User: The target is a DUF892 family protein from Kaistella.

Target sequence: MKNIEKTLIGIQSTEILQSKSLLNSFFIQSLQEMFYAENVLAQEFAGLKNQIISSDLENTIGIHFAIHLKHKERLEKIFQLINVSNSSTICSSFNALLSEGKNQLSVFSDDHSNWEIALILVSQKLTHYKIASYGGLAHLAIKLNHYKAATLLAFSVQEEEDYISNNLNGVIDRFMASRFLSSNN

Starting binder: MIRRALASRRDRRFFRRLLRFVRQNPDPRSRRYTRWLRRAFRDSVDDDGVLDYDAFEDMVDEFDD

The two are predicted to dock like this:
């Protein structure tokens, strides 16, 4: 009986170690998927600046471009903290989100005013994608004893939340006000 | 003078959320890290109560062990 109990305790300990190892691998892969997403977002936003006419929107998008670059650099710091080489992993869900956003912009290819409104709305979805992704990874990092990584991921969440409240909401409101007030008023 | 300025309501809310996350892990190292975070936050708020997030991030990176 005591030998059976020791065997059962050993099996439970092995399963706990295997479960935590799998969770850590999931964490690392998820960070690599976000690294891919940040690289793609930075490139897409840099390319969009030449298509924006409104200086207000150009400034707002430029702020988000700088945030994407900062978050990419912070992910590289996180990889160093957890002793993982910098690498990216293609994220199918992010690619689908981006493709849908590009299709939505193409609806207004001949309507620049509405094209800029659509860009703001696409930007909202992308911002919330990052908030959800980094927020989940911050909680997971705590469970895995990656305290510094969790803190850095929380900074990225806060910066995206601040972008919405300080920049993105304001440009939406100003665009709606100006675009409904024609020059004939 | 430095110690009299209070961080903004938003920055204090962020910091409290962060401490809550860290304290969810009962590992003894979380308590040592929590003390470091409090020092890092305090030292990263300037005389006007503005949190320097880059300085705070740098101090987080400096935590030993």
């Amino acid at each position: 009986m005591k030998n059976i109990e020791k065997t059962l305790i050993g099996i439970q300990s092995t399963e706990i170690l295997q479960s935590k190892s799998l969770l850590n691998s999931f964490f690392i892969q998820s960070l690599q998927e976000m690294f891919y997403a940040e690289n793609v977002l930075a490139q897409e936003f840099a390319g969009l600046k030449n298509q924006i006419i409104s200086s207000d929107l150009e400034n707002t998008i430029g702020i988000h471009f700088a945030i994407h670059l900062k978050h990419k650099e912070r992910l590289e710091k996180i990889f160093q903290l957890i002793n993982v080489s910098n690498s990216s992993t293609i994220c199918s869900s992010f690619n689908a989100l981006l493709s849908e956003g590009k299709n939505q912009l193409s609806v207004f290819s001949d309507d620049h005013s509405n094209w800029e409104i659509a860009l703001i709305l696409v930007s909202q979805k992308l911002t919330h994608y990052k908030i959800a992704s980094y927020g989940g990874l911050a909680h997971l990092a705590i469970k895995l004893n990656h305290y510094k990584a969790a803190t850095l991921l929380a900074f990225s969440v806060q910066e995206e939340e601040d972008y919405i409240s300080n920049n993105l909401n304001g440009v939406i409101d100003r665009f709606m006000a100006s675009r409904f007030l024609s020059s004939n008023n | 003078m430095i110690r009299r300025a209070l961080a903004s309501r938003r920055d204090r809310r962020f910091f409290r959320r962060l401490l809550r996350f860290v304290r969810q892990n009962p590992d003894p190292r979380s308590r040592r890290y929590t003390r470091w975070l409090r020092r890092a936050f305090r030292d990263s708020v300037d005389d006007d109560g503005v949190l320097d997030y880059d300085a705070f991030e740098d101090m987080v990176d400096e935590f030993d062990d």

Advisor: All structures and binding effects here are model predictions, not experimental findings.

User: The first mutant swaps the binder's Phe56 to Val in helix 3 and Phe63 to Glu in the tail. These rest on the target's Phe155 and Lys148, respectively. Is that bad news for binding?

Advisor: Yes, predicted binding is far worse, with no reliable pose. Losing both rings may remove too much nonpolar surface, but their effects can't be separated. The starting binder stays as the template.

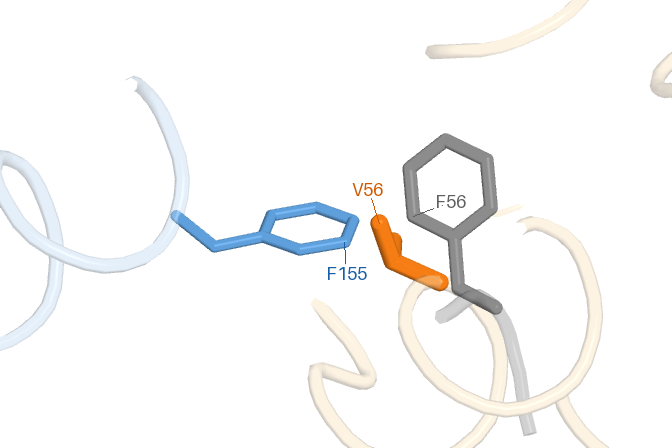
Phe56 to Val near Phe155, overlaid on the template's pose, with the old side chain gray, the new orange and target residues blue. Throughout, dashed lines are the polar contacts of just the one model drawn; some don't hold up in repeat predictions, and the text doesn't count them.

User: Helix 3's Tyr53 lies against the target's Phe155 and Gln158. Would Tyr53 to Gln, with Phe63 to Met, bind less well than the template?

Advisor: Yes, it is predicted to bind less well. Met63 preserves the Lys148 contacts. Gln53 keeps Phe155 and hydrogen-bonds to Glu159 but leaves Gln158, and the binder's Asp54 loses its salt bridge to Lys70. The missing tyrosine ring may be the cost.

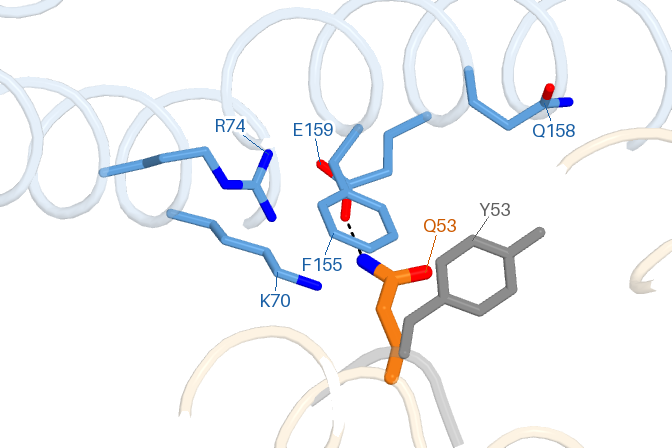
Tyr53 to Gln, with target Phe155, Gln158 and Glu159.

User: Helix 1's Val22 touches the target's Ile142. Does Val22 to Ala, with Phe63 to Glu, do anything to binding?

Advisor: Yes, it weakens predicted binding. Ala22 hardly reaches Ile142, and Glu63 only grazes Lys148 despite their opposite charges. Both swaps give up nonpolar packing, which probably matters.

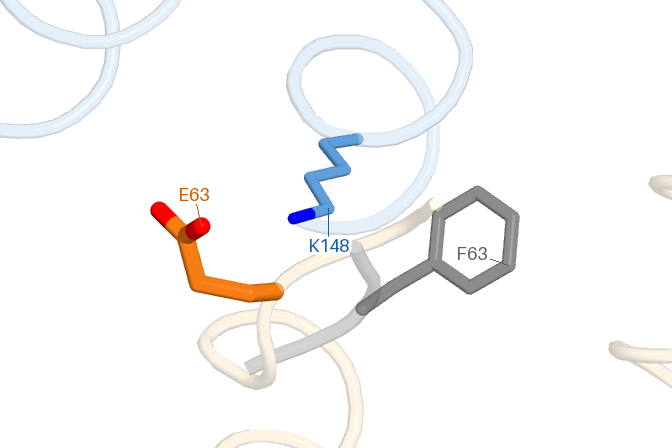
Phe63 to Glu beside target Lys148.

User: Is Leu18 to Tyr, with Tyr53 to Thr, bad news? Helix 1's Leu18 sits on the target's Thr151.

Advisor: Yes, the prediction is far worse. Tyr18 hydrogen-bonds to Thr151 and reaches Ala150 and Ala154, but Thr53 only brushes Lys70 and Phe155, and the binder's Asp61 loses its salt bridge to Lys77. Shrinking position 53 may hurt again, or Tyr18 may crowd the interface.

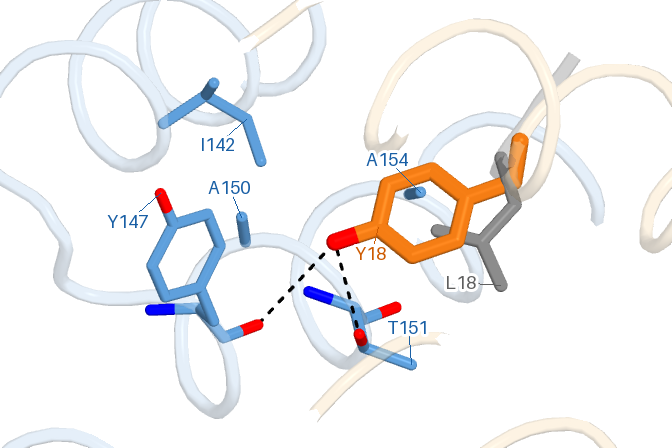
Leu18 to Tyr, with target Ala150, Thr151 and Ala154.

User: In helix 2, Arg29 skims the target's Asn145 and Tyr147, while Tyr33 packs against Tyr147 and Lys148 and hydrogen-bonds to Thr151. Would Arg29 to Asn with Tyr33 to Val bind less well?

Advisor: Yes, far less well in the prediction, which finds no convincing pose. I suspect Val33, which has neither tyrosine's reach nor its hydroxyl, though it isn't tested alone.

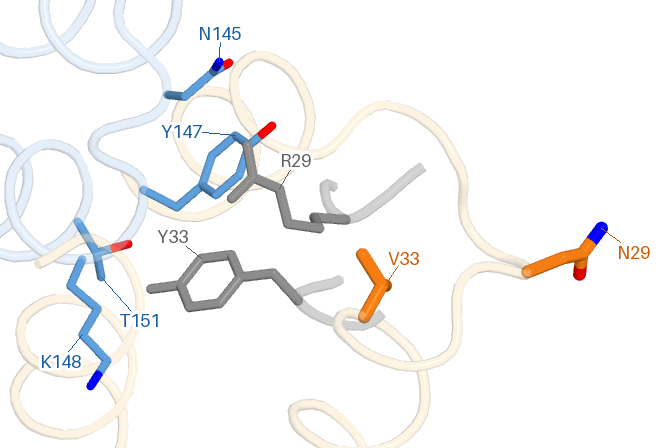
Tyr33 to Val and Arg29 to Asn, overlaid on the template's pose near target Asn145, Tyr147, Lys148 and Thr151.

User: Helix 2's Leu37 grazes the target's Thr151. Helix 3's Glu57 forms salt bridges with Arg74 and Lys77 and touches Leu152 and Phe155. Does Leu37 to Glu with Glu57 to Gln affect binding?

Advisor: Yes, predicted binding drops sharply, leaving no dependable pose. Gln57 lacks the charge for those salt bridges, and Glu37 puts a charge where leucine may support the binder's core. Either could be responsible.

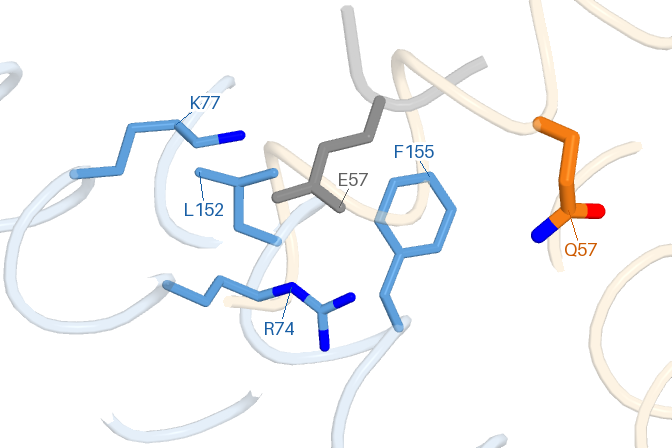
Glu57 to Gln, overlaid on the template's pose near target Arg74, Lys77, Leu152 and Phe155.

User: Helix 1's Phe21 rests on the target's His139. Is Phe21 to Leu, with Arg29 to Gln, bad news?

Advisor: No, it's very good news: predicted binding is far better. Leu21 contacts Ala138, His139 and Ile142, Gln29 settles against Tyr147, and the binder's Gln24 gains a hydrogen bond to His139. Leucine may fit this patch better than a rigid ring, though the swaps share the credit. This mutant becomes the template.

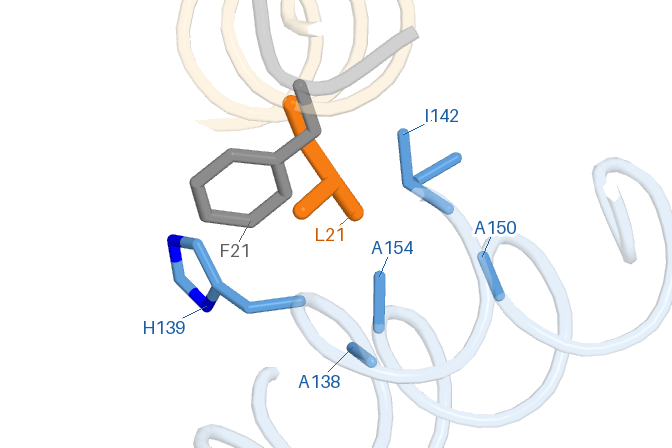
Phe21 to Leu, with target Ala138, His139 and Ile142.

User: In helix 1, Phe14 covers the target's Ala154, Phe155 and Gln158, and Arg17 pairs with Glu161. Would Phe14 to Leu with Arg17 to Tyr bind less well than the new template?

Advisor: Yes, the model expects weaker binding. Leu14 keeps the same partners, but Tyr17 trades the salt bridge for contact with Ala154. That lost charge pair is a plausible cause, although the binder's Asn25 and Ser30 also slip off Tyr147.

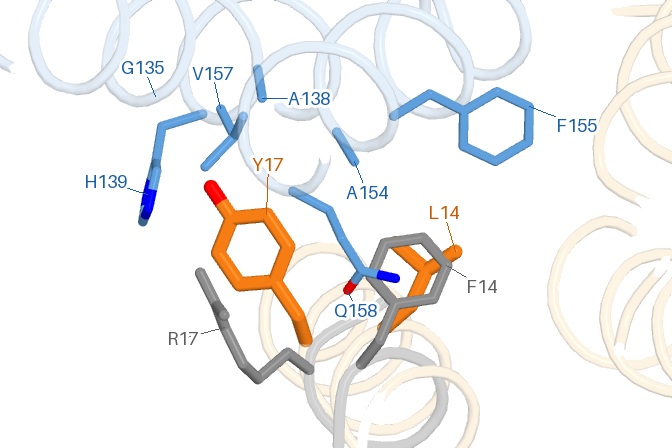
Phe14 to Leu and Arg17 to Tyr, with target Ala154, Phe155 and Gln158.

User: Helix 1's Arg10 forms a salt bridge with the target's Asp162, and Gln29 touches Tyr147. Does Arg10 to Met with Gln29 to Pro do anything?

Advisor: Not really, it's predicted to be neutral, so the template stays. Met10 finds no lasting partner and Pro29 scarcely meets Tyr147, suggesting that neither original contact is essential.

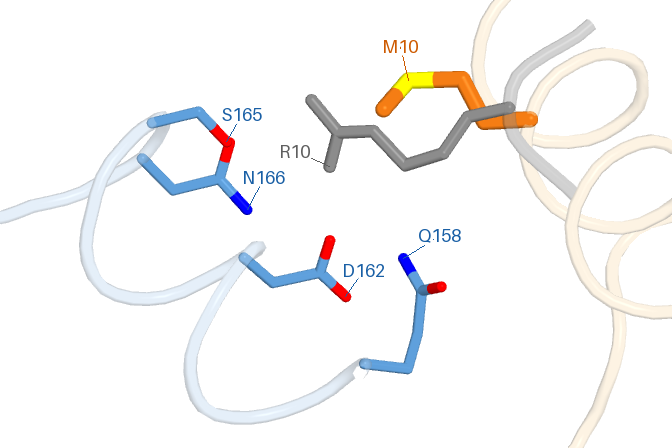
Arg10 to Met near target Asp162.

User: Is Phe14 to Met, with Phe63 to Met, bad news? Those rings lie on the target's Phe155 patch and Lys148, respectively.

Advisor: No, neither good nor bad in the prediction, and neither swap is kept. Met14 retains Phe155 and Gln158, and Met63 keeps the backbone hydrogen bond to Lys148. Methionine seems an adequate substitute, which points to Gln53 as the problem in the earlier Met63 mutant.

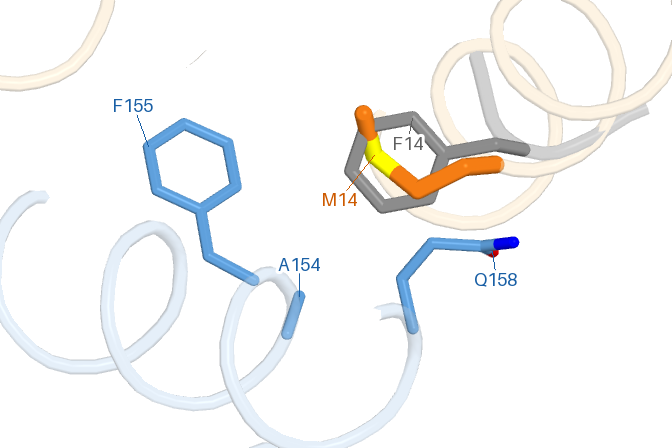
Phe14 to Met, with target Ala154, Phe155 and Gln158.

User: Asp11 in helix 1 and Glu62 in helix 3 have no steady target partners. Would Asp11 to Ser with Glu62 to Ala bind less well?

Advisor: No, about as well, by prediction. The replacements also stay clear of the target, which probably explains it. The template is unchanged.

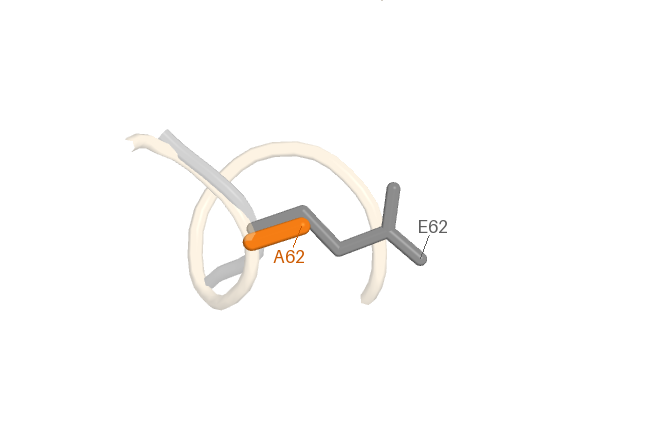
Glu62 to Ala, with no target residue close enough to draw.

User: Asn25, in the loop after helix 1, hydrogen-bonds to the target's Asn145 and the Ile142 backbone. It and helix 2's Ser30 also touch Tyr147. Does Asn25 to Ala with Ser30 to Phe affect binding?

Advisor: Yes, computed binding weakens. Ala25 hardly meets Ile142, Phe30 only skims Tyr147, and the binder's Asp27 loses its hydrogen bond to Tyr147. Alanine may be too small here, or phenylalanine too bulky.

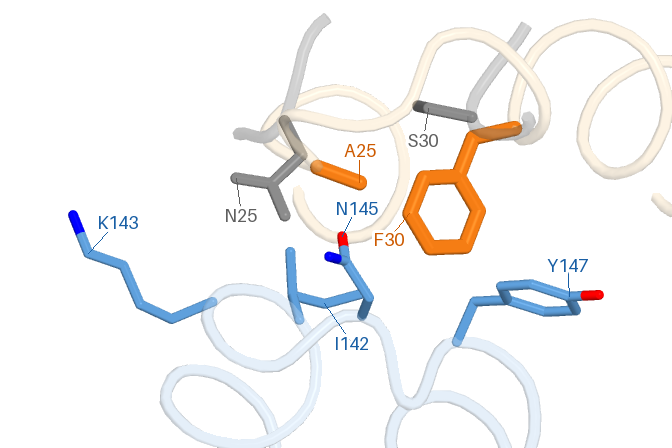
Asn25 to Ala and Ser30 to Phe, with target Ile142, Asn145 and Tyr147.

User: Is Asn25 to Tyr, with Phe56 to Met, bad news? That replaces the same loop residue and a ring resting on the target's Phe155.

Advisor: No, predicted binding is about the same, and the template stays. Tyr25 lies against Ile142 and Lys143, perhaps making up for the lost hydrogen bonds. Met56 still reaches Phe155, so a long nonpolar side chain seems sufficient there.

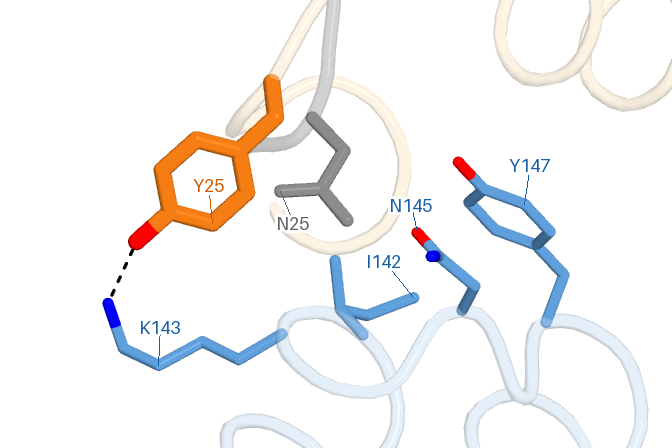
Asn25 to Tyr, with target Ile142, Lys143, Asn145 and Tyr147.

User: Helix 3's Val60 touches the target's Lys148 and Thr151, and Phe63 leans on Lys148. Would Val60 to Ile with Phe63 to Tyr bind less well?

Advisor: No, it is predicted to bind better. Ile60 shifts onto Leu152 and Phe155, Tyr63 keeps the packing and backbone hydrogen bond with Lys148, and the binder's Tyr33 now packs against Thr151. Isoleucine's extra carbon may fill the nonpolar patch more fully, though Tyr63 could contribute. This becomes the template.

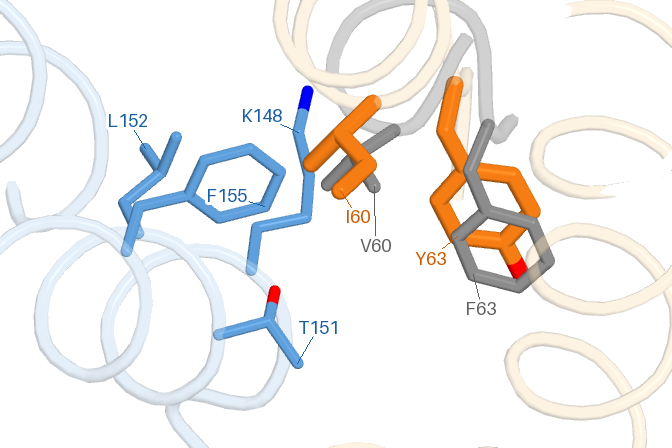
Val60 to Ile and Phe63 to Tyr, with target Lys148, Thr151, Leu152 and Phe155.

User: Does Arg10 to Gln with Leu37 to Glu do anything? Arg10 still pairs with the target's Asp162, and Leu37 lightly touches Thr151.

Advisor: Yes, it greatly weakens predicted binding. Gln10 has no steady partner, and Glu37 hydrogen-bonds to Thr151 while the binder's Tyr33 stops packing there. Losing Arg10 was tolerated before, and both Glu37 mutants fare far worse, so a partly buried charge at 37 is the likelier cause.

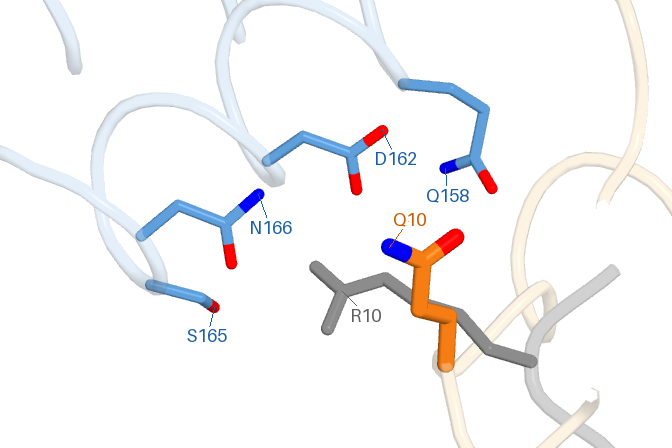
Arg10 to Gln near target Asp162.

User: Which design is best overall?

Advisor: The one carrying Phe21 to Leu, Arg29 to Gln, Val60 to Ile and Phe63 to Tyr. It has a confidently modelled interface and is predicted to bind far better than the start.

Its sequence: MIRRALASRRDRRFFRRLLRLVRQNPDPQSRRYTRWLRRAFRDSVDDDGVLDYDAFEDMIDEYDD

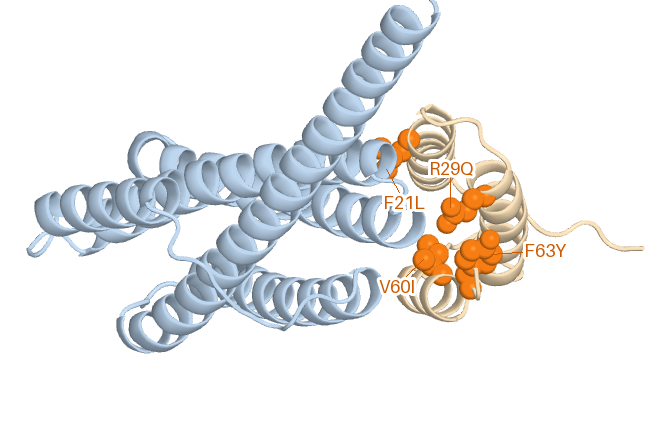
The final complex, with the target pale blue, the binder pale orange and the changed side chains as orange spheres.

User: What does this target want from a binder?

Advisor: The predictions favor nonpolar packing flanked by complementary charges. That means Leu21 against the target's Ala138, His139 and Ile142, Leu18 on Thr151, and Ile60 on Leu152 and Phe155. Binder positions 14 and 56, also on Phe155, suit phenylalanine or methionine. Tyr33 and Tyr63 flank the target's Lys148, with Tyr33 also holding Tyr147 and Thr151. For charges, the binder's Asp54, Glu57 and Asp61 meet Lys70, Arg74 and Lys77, while its Arg17 meets Glu161. Binder positions 10, 11, 29 and 62 look more forgiving.

Since all swaps come in pairs, the warnings are inferences. The predictions disfavor glutamate at binder positions 37 and 63, small side chains at 22, 25, 33 and 56, replacing Tyr53 with a smaller polar residue, and removing the charge at 17 or 57.